Engineer: The target is an antibiotic biosynthesis monooxygenase from an Acidobacteriota bacterium, possibly one domain of it. Its sequence: MFIVLYRWRVNSNLEQQFIENWLARTTYFLEKYDSLGSRLHRGSDGIWYSYAQWKSAEQREEAFESELNKISEARQKMQEAIEESLPEIQLETVSDFLILP

Engineer: The binder is an antibody Fv, with heavy chain HC and light chain LC, each numbered straight along its own sequence. The starting design: VH: QVQLVQSGAEVKKPGASVKVSCKASGYIARHTAFHWVRQAPGQGLEWMGTIYLKKPRINYAQKFQGRVSMTRDTSTSTVYMELSSLRYEDTAVYYCARGEDDDDPDSETFLMAYFAYWGQGTLVTVSS VL: QSVLTQPASVSGSPGQSITISCTGTSSDFGHLAFVSWYQQHPGKAPKLMIYEVSKRPSGVSSRFSGSKSGNTASLTISGLQAEDEADYYCFSLFSVSLQVFGGGTKLTVL

Modelled complex:
Amino acid sequence: MFIVLYRWRVNSNLEQQFIENWLARTTYFLEKYDSLGSRLHRGSDGIWYSYAQWKSAEQREEAFESELNKISEARQKMQEAIEESLPEIQLETVSDFLILP
Amino acid sequence: QVQLVQSGAEVKKPGASVKVSCKASGYIARHTAFHWVRQAPGQGLEWMGTIYLKKPRINYAQKFQGRVSMTRDTSTSTVYMELSSLRYEDTAVYYCARGEDDDDPDSETFLMAYFAYWGQGTLVTVSS
Amino acid sequence: QSVLTQPASVSGSPGQSITISCTGTSSDFGHLAFVSWYQQHPGKAPKLMIYEVSKRPSGVSSRFSGSKSGNTASLTISGLQAEDEADYYCFSLFSVSLQVFGGGTKLTVL
Repeated sequence: MFIVLYRWRVNSNLEQQFIENWLARTTYFLEKYDSLGSRLHRGSDGIWYSYAQWKSAEQREEAFESELNKISEARQKMQEAIEESLPEIQLETVSDFLILP
Repeated sequence: QVQLVQSGAEVKKPGASVKVSCKASGYIARHTAFHWVRQAPGQGLEWMGTIYLKKPRINYAQKFQGRVSMTRDTSTSTVYMELSSLRYEDTAVYYCARGEDDDDPDSETFLMAYFAYWGQGTLVTVSS
Repeated sequence: QSVLTQPASVSGSPGQSITISCTGTSSDFGHLAFVSWYQQHPGKAPKLMIYEVSKRPSGVSSRFSGSKSGNTASLTISGLQAEDEADYYCFSLFSVSLQVFGGGTKLTVL
């Protein structure tokens, strides 16, 4: 599995806008490009984290290339709520002992 | 015109299984989600799961995990819901429902979040 | 237990406006984001009235409107008519495996 960890500082007055548009973007990629889903977290450090799953880095790259020239209202509204985007961290799963609820 | 036509009413004994069909007409996009929703007599609506006709994704409600199986037949545009180990409290009307289709490549319509079209419902009665 | 709470019943007189609330009840299961509303008359399948919080499908009267503030969504029906007497359900998605209807609200038109 290929994992991307996103990290954001979010404007506290626009958290609702951030969550709603993150959900719209996440479900868009799930529906259109068959991503393996994502989770959004509020960290105790005040940073927002999103853990996004893909079958491969190539699948993700192809999806993003297909979106390069598209205008997305949800992305624009999500970006309006973001004060700072920290560098994304790409992860490769080495071992998996999660118990899904 | 979108239509969802379900199989007829069924009477089953406790411990048996039931399989309900839902035949869709009209255009179906690859991303169109189909849902199963039930309603016990005098009760509210309960989501059971989501299946796609044209891709292999299925999402089951946790309550039904292990007892529900959703399948599809793309050649007949039909989705199925099978509920096993039936109990008296499984007596309900079972609905299939569907989101809208959207083939606009620039659209961000949230297709999995609402039920634009509904079947007529299928009464399943569990009794001795 | 439902994570979406609606009042069991509301009532109004013809010509009046009423509002039906739908509130997320758990801080642990996420945030109320997109909401849809369904009308159900006795013995019939539900009908979509509002989607994505405030959008109306084609063929639904402009008397029906939706809104959301914080973790509460609202369906407002203006100019009440006798045919509006029905059960009303909100619905929201919290995860791919947690999609939830509210408990329903019976609207009586007096």

Engineer: How does it sit?

Analyst: Structures and binding effects here are all computed, judged by a model's view of the interface and never measured. In that model, HC covers one end of a target helix and the loop after it. Arg30, Lys55 and Arg57 form salt bridges with the target's Asp34; Lys55 also pairs with its Glu31, which HC His31 and Tyr52 touch too. In the third heavy-chain loop, Phe110 rests against the target's Thr27, while Glu108 pairs with its Arg25 and reaches Ser72 and Ala74. LC lies further back along the helix: His31 meets the target's Gln16 and Ile19, Phe34 meets Ala24, and Lys68 pairs with Glu20.

Engineer: The first candidate is HC R30Y/K54Q, with swaps in the first and second heavy-chain loops. What happens?

Analyst: The modelled interaction is essentially unchanged, so the starting design remains the working design. Arg30 has a salt bridge with the target's Asp34; Tyr30 replaces it with a hydrogen bond. Position 54 has no steady contact before or after. A plausible reading is that a polar aromatic side chain makes up for the lost charge.

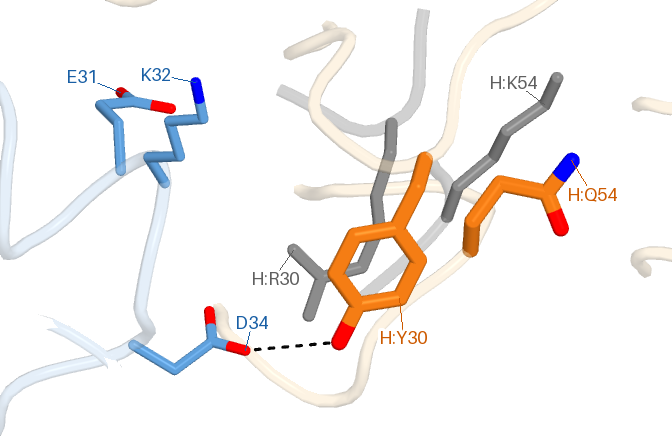
HC R30Y/K54Q near the target's Glu31, Lys32 and Asp34, with old side chains gray, new ones orange and target residues blue. Dashes in these pictures mark polar contacts in a single prediction; some don't hold up in repeat predictions, and the text doesn't count them.

Engineer: Next, HC R57K/F110Q, in the second and third heavy-chain loops.

Analyst: This candidate is predicted to bind more weakly, and neither swap is kept. Arg57 holds the backbone of the target's Leu30 and pairs with Asp34; Lys57 only grazes Leu30 and Glu31. Phe110 rests against Thr27, whereas Gln110 finds no steady partner. Both losses could contribute, perhaps because lysine offers fewer hydrogen-bonding groups than arginine and glutamine lacks an aromatic ring.

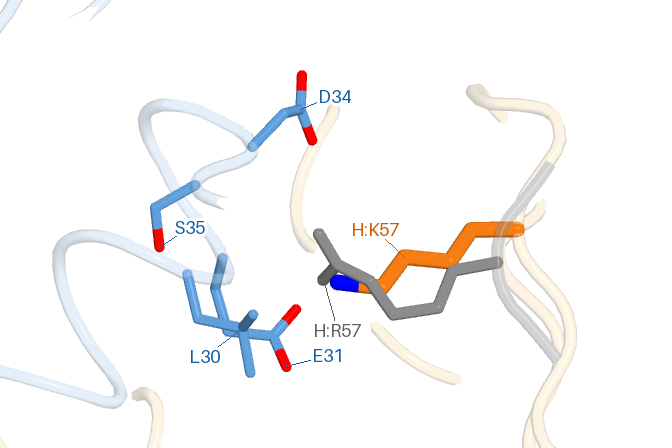
HC R57K beside the target's Leu30, Glu31, Asp34 and Ser35.

Engineer: And HC S107E/M112R, both in the third heavy-chain loop?

Analyst: It ranks level with the working design, which stays as it is. Ser107 lies lightly near the target's Tyr28, and Glu107 packs against that ring. However, Glu107 also comes close to the target's Glu67, and neighboring Glu108 loses its hydrogen bond to the backbone of Ala74. Met112 has slight contact with Thr27 and Glu31; Arg112 has none that is steady. Repulsion between like charges may cancel the gain at Tyr28.

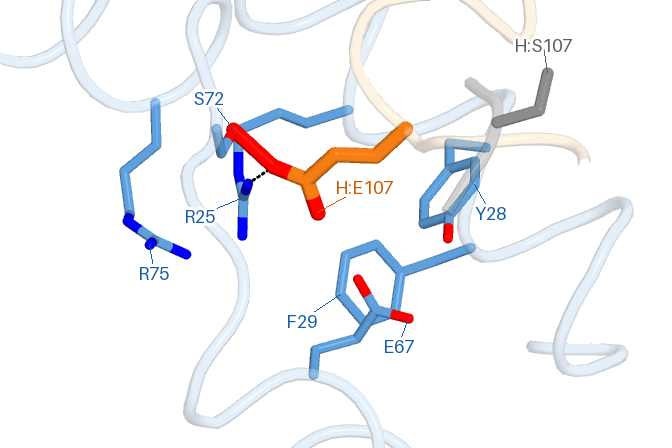
HC S107E near the target's Arg25, Tyr28, Phe29, Glu67, Ser72 and Arg75, with the old binder laid onto the new pose.

Engineer: The same loop again, with HC L111N/M112G.

Analyst: The modelled interface improves, and both swaps enter the working design. Leu111 has no steady contact and Met112 only a slight one, but Asn111 and Gly112 each form a hydrogen bond from their own backbone to the target's Glu31. Arg57 also gains a bond to the backbone of Ser35, while Glu108 no longer packs against Tyr28. Smaller side chains may let this stretch of loop come closer to Glu31, though the pair can't be split into separate contributions.

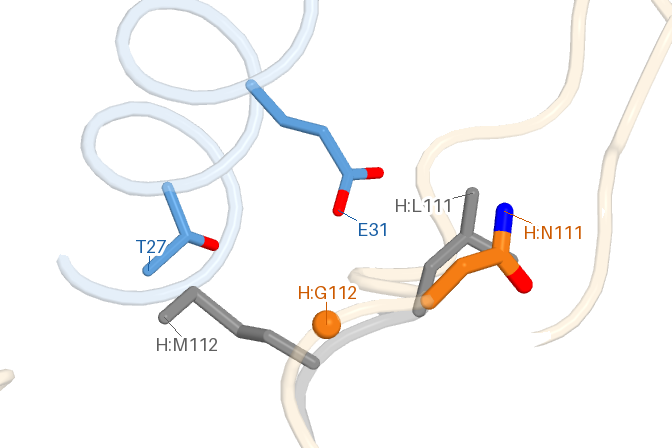
HC L111N/M112G beside the target's Thr27 and Glu31.

Engineer: Now one swap on each chain: HC S107Y/LC H31T.

Analyst: There is no real change in predicted binding, so the working design stands. Tyr107 trades a light touch on the target's Tyr28 for packing against Ile71. LC Thr31 keeps His31's contact with Ile19 but loses the one with Glu20. The whole pose shifts: HC Tyr52 and Arg57 pick up Glu31, while Phe110 loses Thr27 and Glu108 loses the backbone of Ala74. Gains and losses seem to balance, which says little about either swap alone.

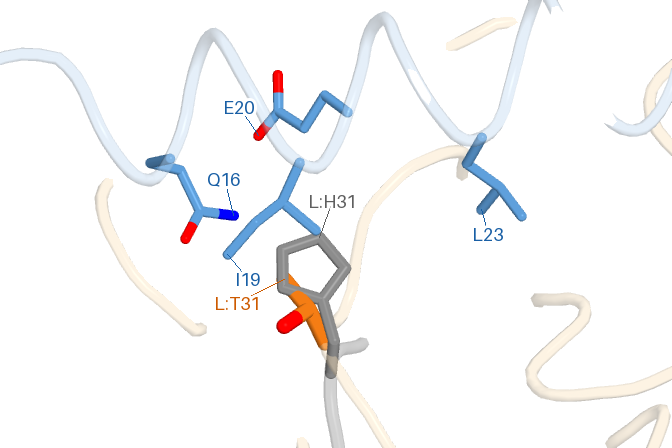
LC H31T near the target's Gln16, Ile19, Glu20 and Leu23.

Engineer: HC R30W/S107D, in the first and third heavy-chain loops?

Analyst: The modelled interaction gets much weaker, and the candidate is dropped. Arg30's salt bridge with the target's Asp34 gives way to a faint touch from Trp30. Asp107 stays as marginal near Tyr28 as Ser107 is. Tyr52 gains contacts with Glu31, yet they don't rescue the result. Tryptophan is aromatic like the tyrosine tried earlier, but here it forms no hydrogen bond to Asp34, which may be part of the problem.

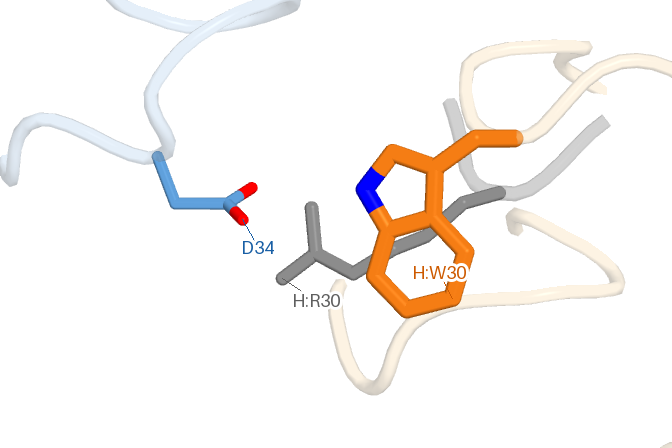
HC R30W beside the target's Asp34.

Engineer: Next comes HC K54N/LC F34Y, in the second heavy-chain loop and the first light-chain loop.

Analyst: It ranks lower than the working design, which is retained. HC position 54 again has no steady contact, before or after. LC Phe34 packs against the target's Leu23 and Thr27; Tyr34 still meets Leu23 and now hydrogen-bonds to Thr27. On paper that looks like a fair exchange, so the contacts don't explain the drop.

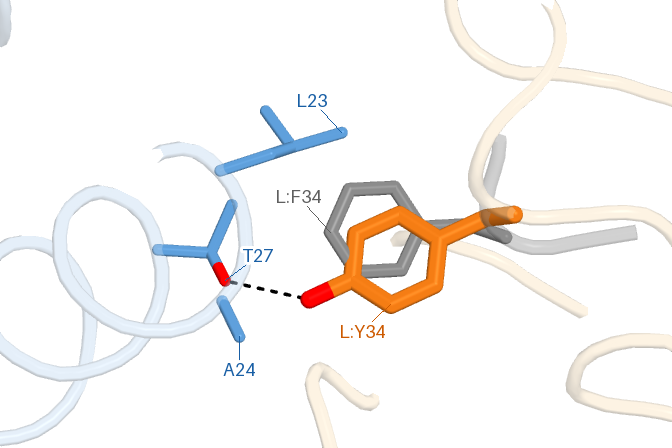
LC F34Y near the target's Leu23, Ala24 and Thr27.

Engineer: What about HC Y52H/G112V?

Analyst: Predicted binding weakens sharply, so Tyr52 and Gly112 stay. His52 actually gains a hydrogen bond to the target's Glu31, and Lys55 and Arg57 form salt bridges with it. Against that, Val112 loses Gly112's backbone bond to Glu31, and neighboring Asn111 loses its own. Valine's added bulk may push the loop away, although the swap at 52 can't be cleared of blame.

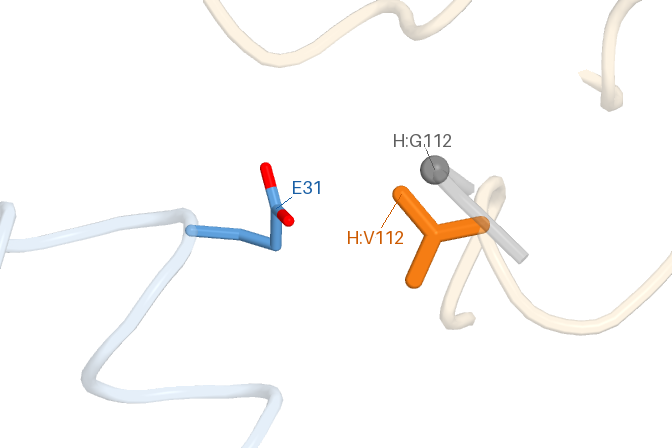
HC G112V beside the target's Glu31.

Engineer: HC S107T/F110R, both in the third heavy-chain loop?

Analyst: The modelled interface deteriorates badly, and the working design is unchanged. Thr107 touches the target's Tyr28 as lightly as Ser107 does. Phe110 packs against Thr27 and Glu31, but Arg110 settles on nothing, and Asn111's backbone bond to Glu31 disappears as well. The likelier culprit is 110, where a charged, flexible chain replaces a greasy ring.

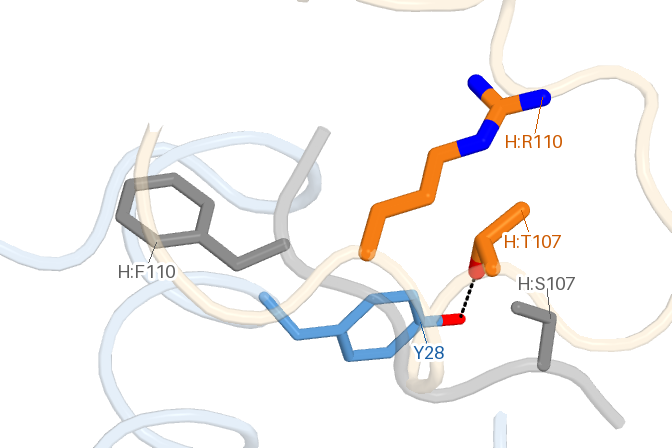
HC S107T/F110R near the target's Tyr28, with the old binder laid onto the new pose.

Engineer: A closer relative at that position now, in HC R30K/F110Y.

Analyst: This one is predicted to weaken binding, and nothing carries over. Tyr110 keeps the contacts with the target's Thr27 and Glu31. Lys30, by contrast, loses Arg30's salt bridge with Asp34, even though Arg57 gains one there. The lost contact at 30 is the visible difference, but an added hydroxyl at 110 could also matter.

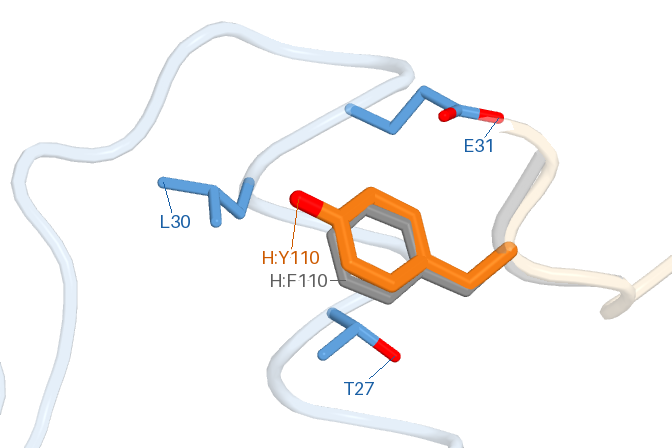
HC F110Y near the target's Thr27, Leu30 and Glu31.

Engineer: HC R30Y returns, this time with LC Q99R in the third light-chain loop.

Analyst: The candidate ranks higher, so Tyr30 and LC Arg99 join Asn111 and Gly112 in the working design. Tyr30 hydrogen-bonds to the target's Asp34 and packs against it, in place of Arg30's salt bridge. HC Tyr52 now bonds to and packs against Glu31, while Asn111 and Gly112 lose their backbone bonds to it. LC Arg99, like Gln99, has no steady contact. Tyrosine's mix of ring and hydroxyl may suit Asp34, but R30Y made no difference in its earlier pairing, so the gain can't be pinned on it.

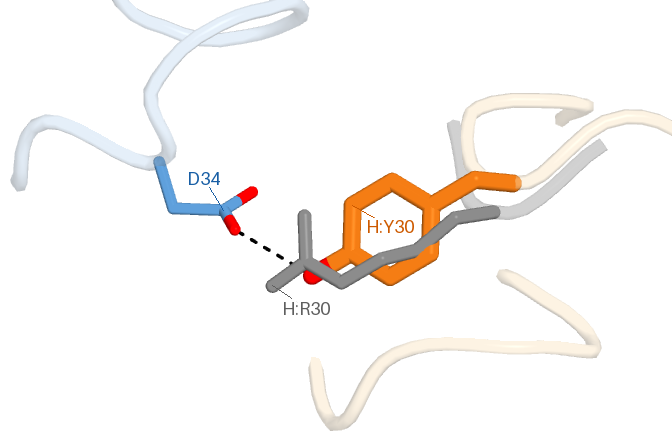
HC R30Y beside the target's Asp34.

Engineer: On that design, HC Y52R/E108N.

Analyst: It is predicted to bind far more weakly, and the swaps are discarded. Tyr52 contacts the target's Glu31; Glu108 pairs with Arg25, hydrogen-bonds to Ser72 and holds the backbone of Ala74. The model can't place either replacement reliably, so no new contacts can be read. Asparagine does lack the charge that pairs with Arg25, which may account for part of the fall.

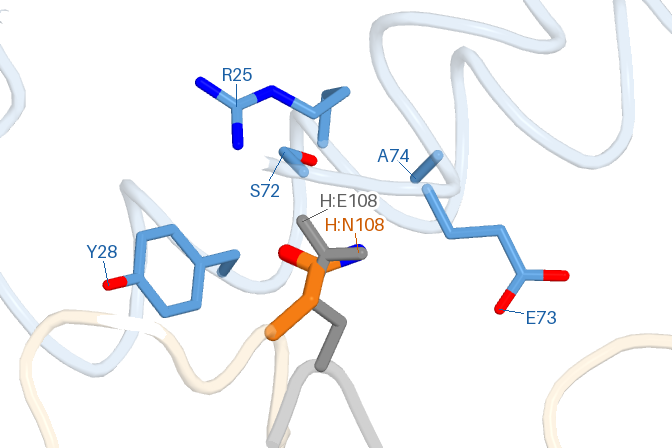
HC E108N near the target's Arg25, Tyr28, Ser72, Glu73 and Ala74.

Engineer: And HC P105L/E108M, at two positions in the third heavy-chain loop?

Analyst: Again the modelled interaction becomes much weaker, and the working design stays put. Leu105 improves on Pro105's loose contacts by packing against the target's Lys32. Met108 packs against Tyr28 but gives up every link Glu108 has with Arg25, Ser72 and Ala74. A neutral, greasy side chain probably can't replace the acid beside Arg25.

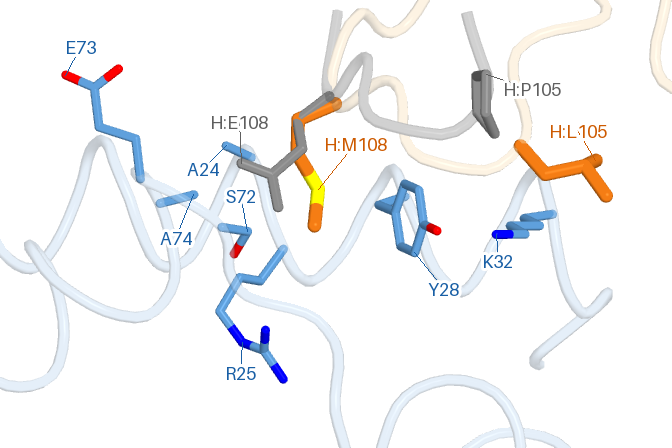
HC P105L/E108M near the target's Ala24, Arg25, Tyr28, Lys32, Ser72, Glu73 and Ala74.

Engineer: HC R57F/LC F34L, one swap per chain?

Analyst: A large predicted loss, so both original residues remain. Arg57 holds the backbone of the target's Leu30 and pairs with Glu31 and Asp34; Phe57 merely packs against Asp34. LC Leu34 keeps Leu23 but loses Thr27. New contacts from HC His31 and Asn111 to Glu31 don't compensate. Removing a positive charge beside two acids is a reasonable suspect, with the light-chain swap possibly adding to it.

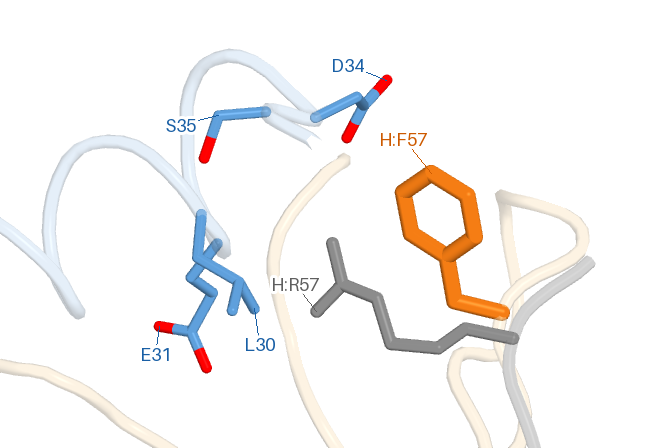
HC R57F beside the target's Leu30, Glu31, Asp34 and Ser35.

Engineer: Lysine again at 57, in HC R57K/F110D.

Analyst: The candidate ranks far lower, and neither swap is adopted. Arg57's links to the target's Leu30, Glu31 and Asp34, and Phe110's packing against Thr27 and Glu31, are what the working design has to lose. Neither new side chain is placed with confidence. Asp110 would put a negative charge where Phe110 lies against Glu31, so repulsion may contribute.

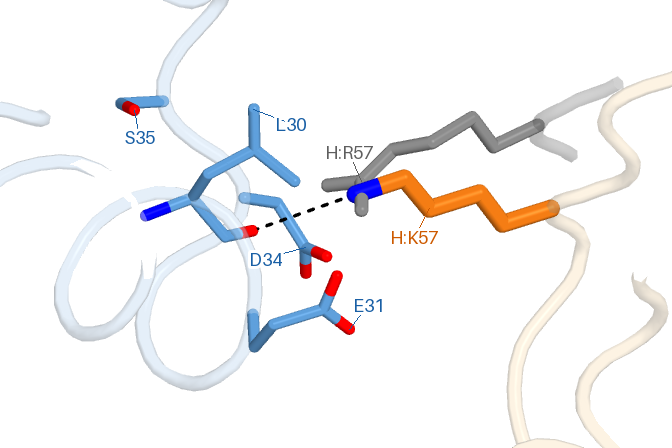
HC R57K near the target's Leu30, Glu31, Asp34 and Ser35.

Engineer: HC K55R/E108F, in the second and third heavy-chain loops?

Analyst: Predicted binding falls steeply, and the working design holds. Arg55 keeps Lys55's salt bridge with the target's Asp34 and its bond to the backbone of Glu31, then adds one to the backbone of Leu30. Phe108 packs against Tyr28 and Ser72 but loses the salt bridge with Arg25 and the bonds to Ser72 and Ala74. With 55 well connected, the missing acid at 108 is the stronger suspect.

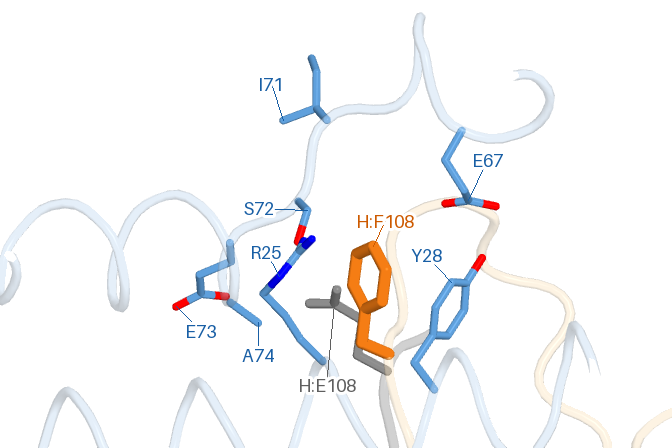
HC E108F near the target's Arg25, Tyr28, Glu67, Ile71, Ser72, Glu73 and Ala74.

Engineer: HC F110H/LC H31V?

Analyst: The modelled interface gets much worse, so this pair is set aside. His110 leaves the target's Thr27 and Glu31 for Ala24, packing there and bonding to its backbone. LC Val31 keeps only Ile19, losing His31's hydrogen bond to Gln16 and its contacts with Glu20 and Leu23. Valine's side chain can't hydrogen-bond, which fits the loss at Gln16, but the two swaps' shares can't be separated.

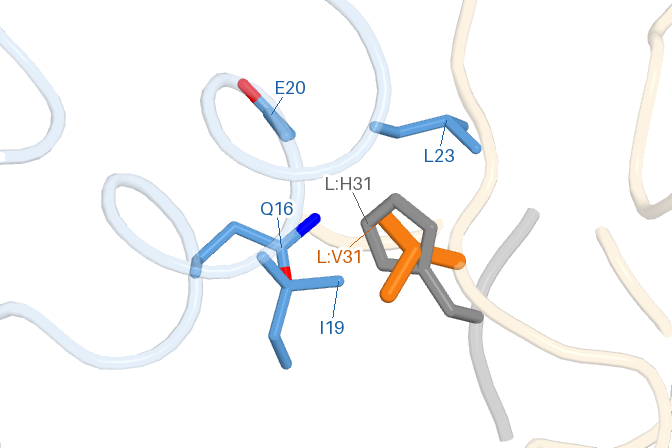
LC H31V near the target's Gln16, Ile19, Glu20 and Leu23.

Engineer: Then HC Y30H/K55T, in the first and second heavy-chain loops.

Analyst: It is predicted to bind more weakly, and the working design is kept. His30 loses Tyr30's contacts with the target's Asp34. Thr55 packs against Asp34 but drops Lys55's salt bridge there and its bond to the backbone of Glu31. Asn111 and Gly112 regain their backbone bonds to Glu31, without making up the difference. Losing the positive charge at 55 probably hurts next to these acids.

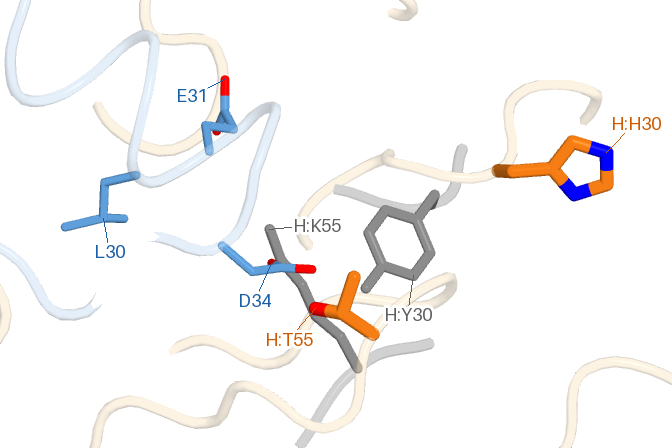
HC Y30H/K55T near the target's Leu30, Glu31 and Asp34.

Engineer: So which design comes out on top?

Analyst: The one carrying HC R30Y/L111N/M112G and LC Q99R. It ranks far higher than the starting design, though the model is only moderately confident in its interface. Its sequence: VH: QVQLVQSGAEVKKPGASVKVSCKASGYIAYHTAFHWVRQAPGQGLEWMGTIYLKKPRINYAQKFQGRVSMTRDTSTSTVYMELSSLRYEDTAVYYCARGEDDDDPDSETFNGAYFAYWGQGTLVTVSS VL: QSVLTQPASVSGSPGQSITISCTGTSSDFGHLAFVSWYQQHPGKAPKLMIYEVSKRPSGVSSRFSGSKSGNTASLTISGLQAEDEADYYCFSLFSVSLRVFGGGTKLTVL

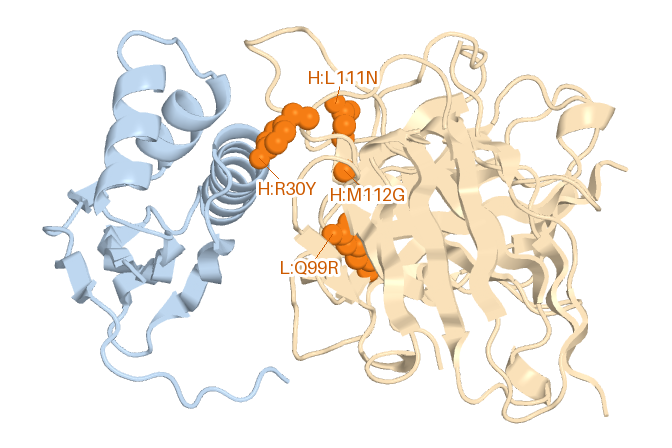
The whole final complex, with the target pale blue, the binder pale orange and the side chains that differ from the start shown as orange spheres.

Engineer: What does this target want from a binder?

Analyst: The predictions favor positive charge facing the target's Glu31 and Asp34. Arginine at HC 57 looks valuable: both lysine pairings and the phenylalanine pairing rank lower. Lysine suits 55; arginine keeps its contacts there but is tested only alongside a damaging-looking swap at 108. At 30, tyrosine or arginine is favored over tryptophan, lysine or histidine.

Engineer: And the third heavy-chain loop?

Analyst: Keep an acid at 108 for the target's Arg25, since asparagine, methionine and phenylalanine all come with large predicted losses. Keep phenylalanine at 110 against Thr27 and Glu31: polar and charged replacements fare badly, and even tyrosine appears in a weaker pair. Asparagine at 111 with glycine at 112 is favored as a pair, and valine at 112 looks risky. Position 107 seems tolerant, as glutamate and tyrosine there leave the ranking unchanged.

Engineer: What about the light chain, and the limits of all this?

Analyst: On LC, phenylalanine at 34 is the safest choice, and histidine at 31 looks better than valine, while threonine is tolerated in its one pairing. LC Arg99 comes with an improvement that its contacts don't explain. Every candidate combines two swaps, so these are leanings about positions, not proof, and whether any of these designs really binds remains unknown.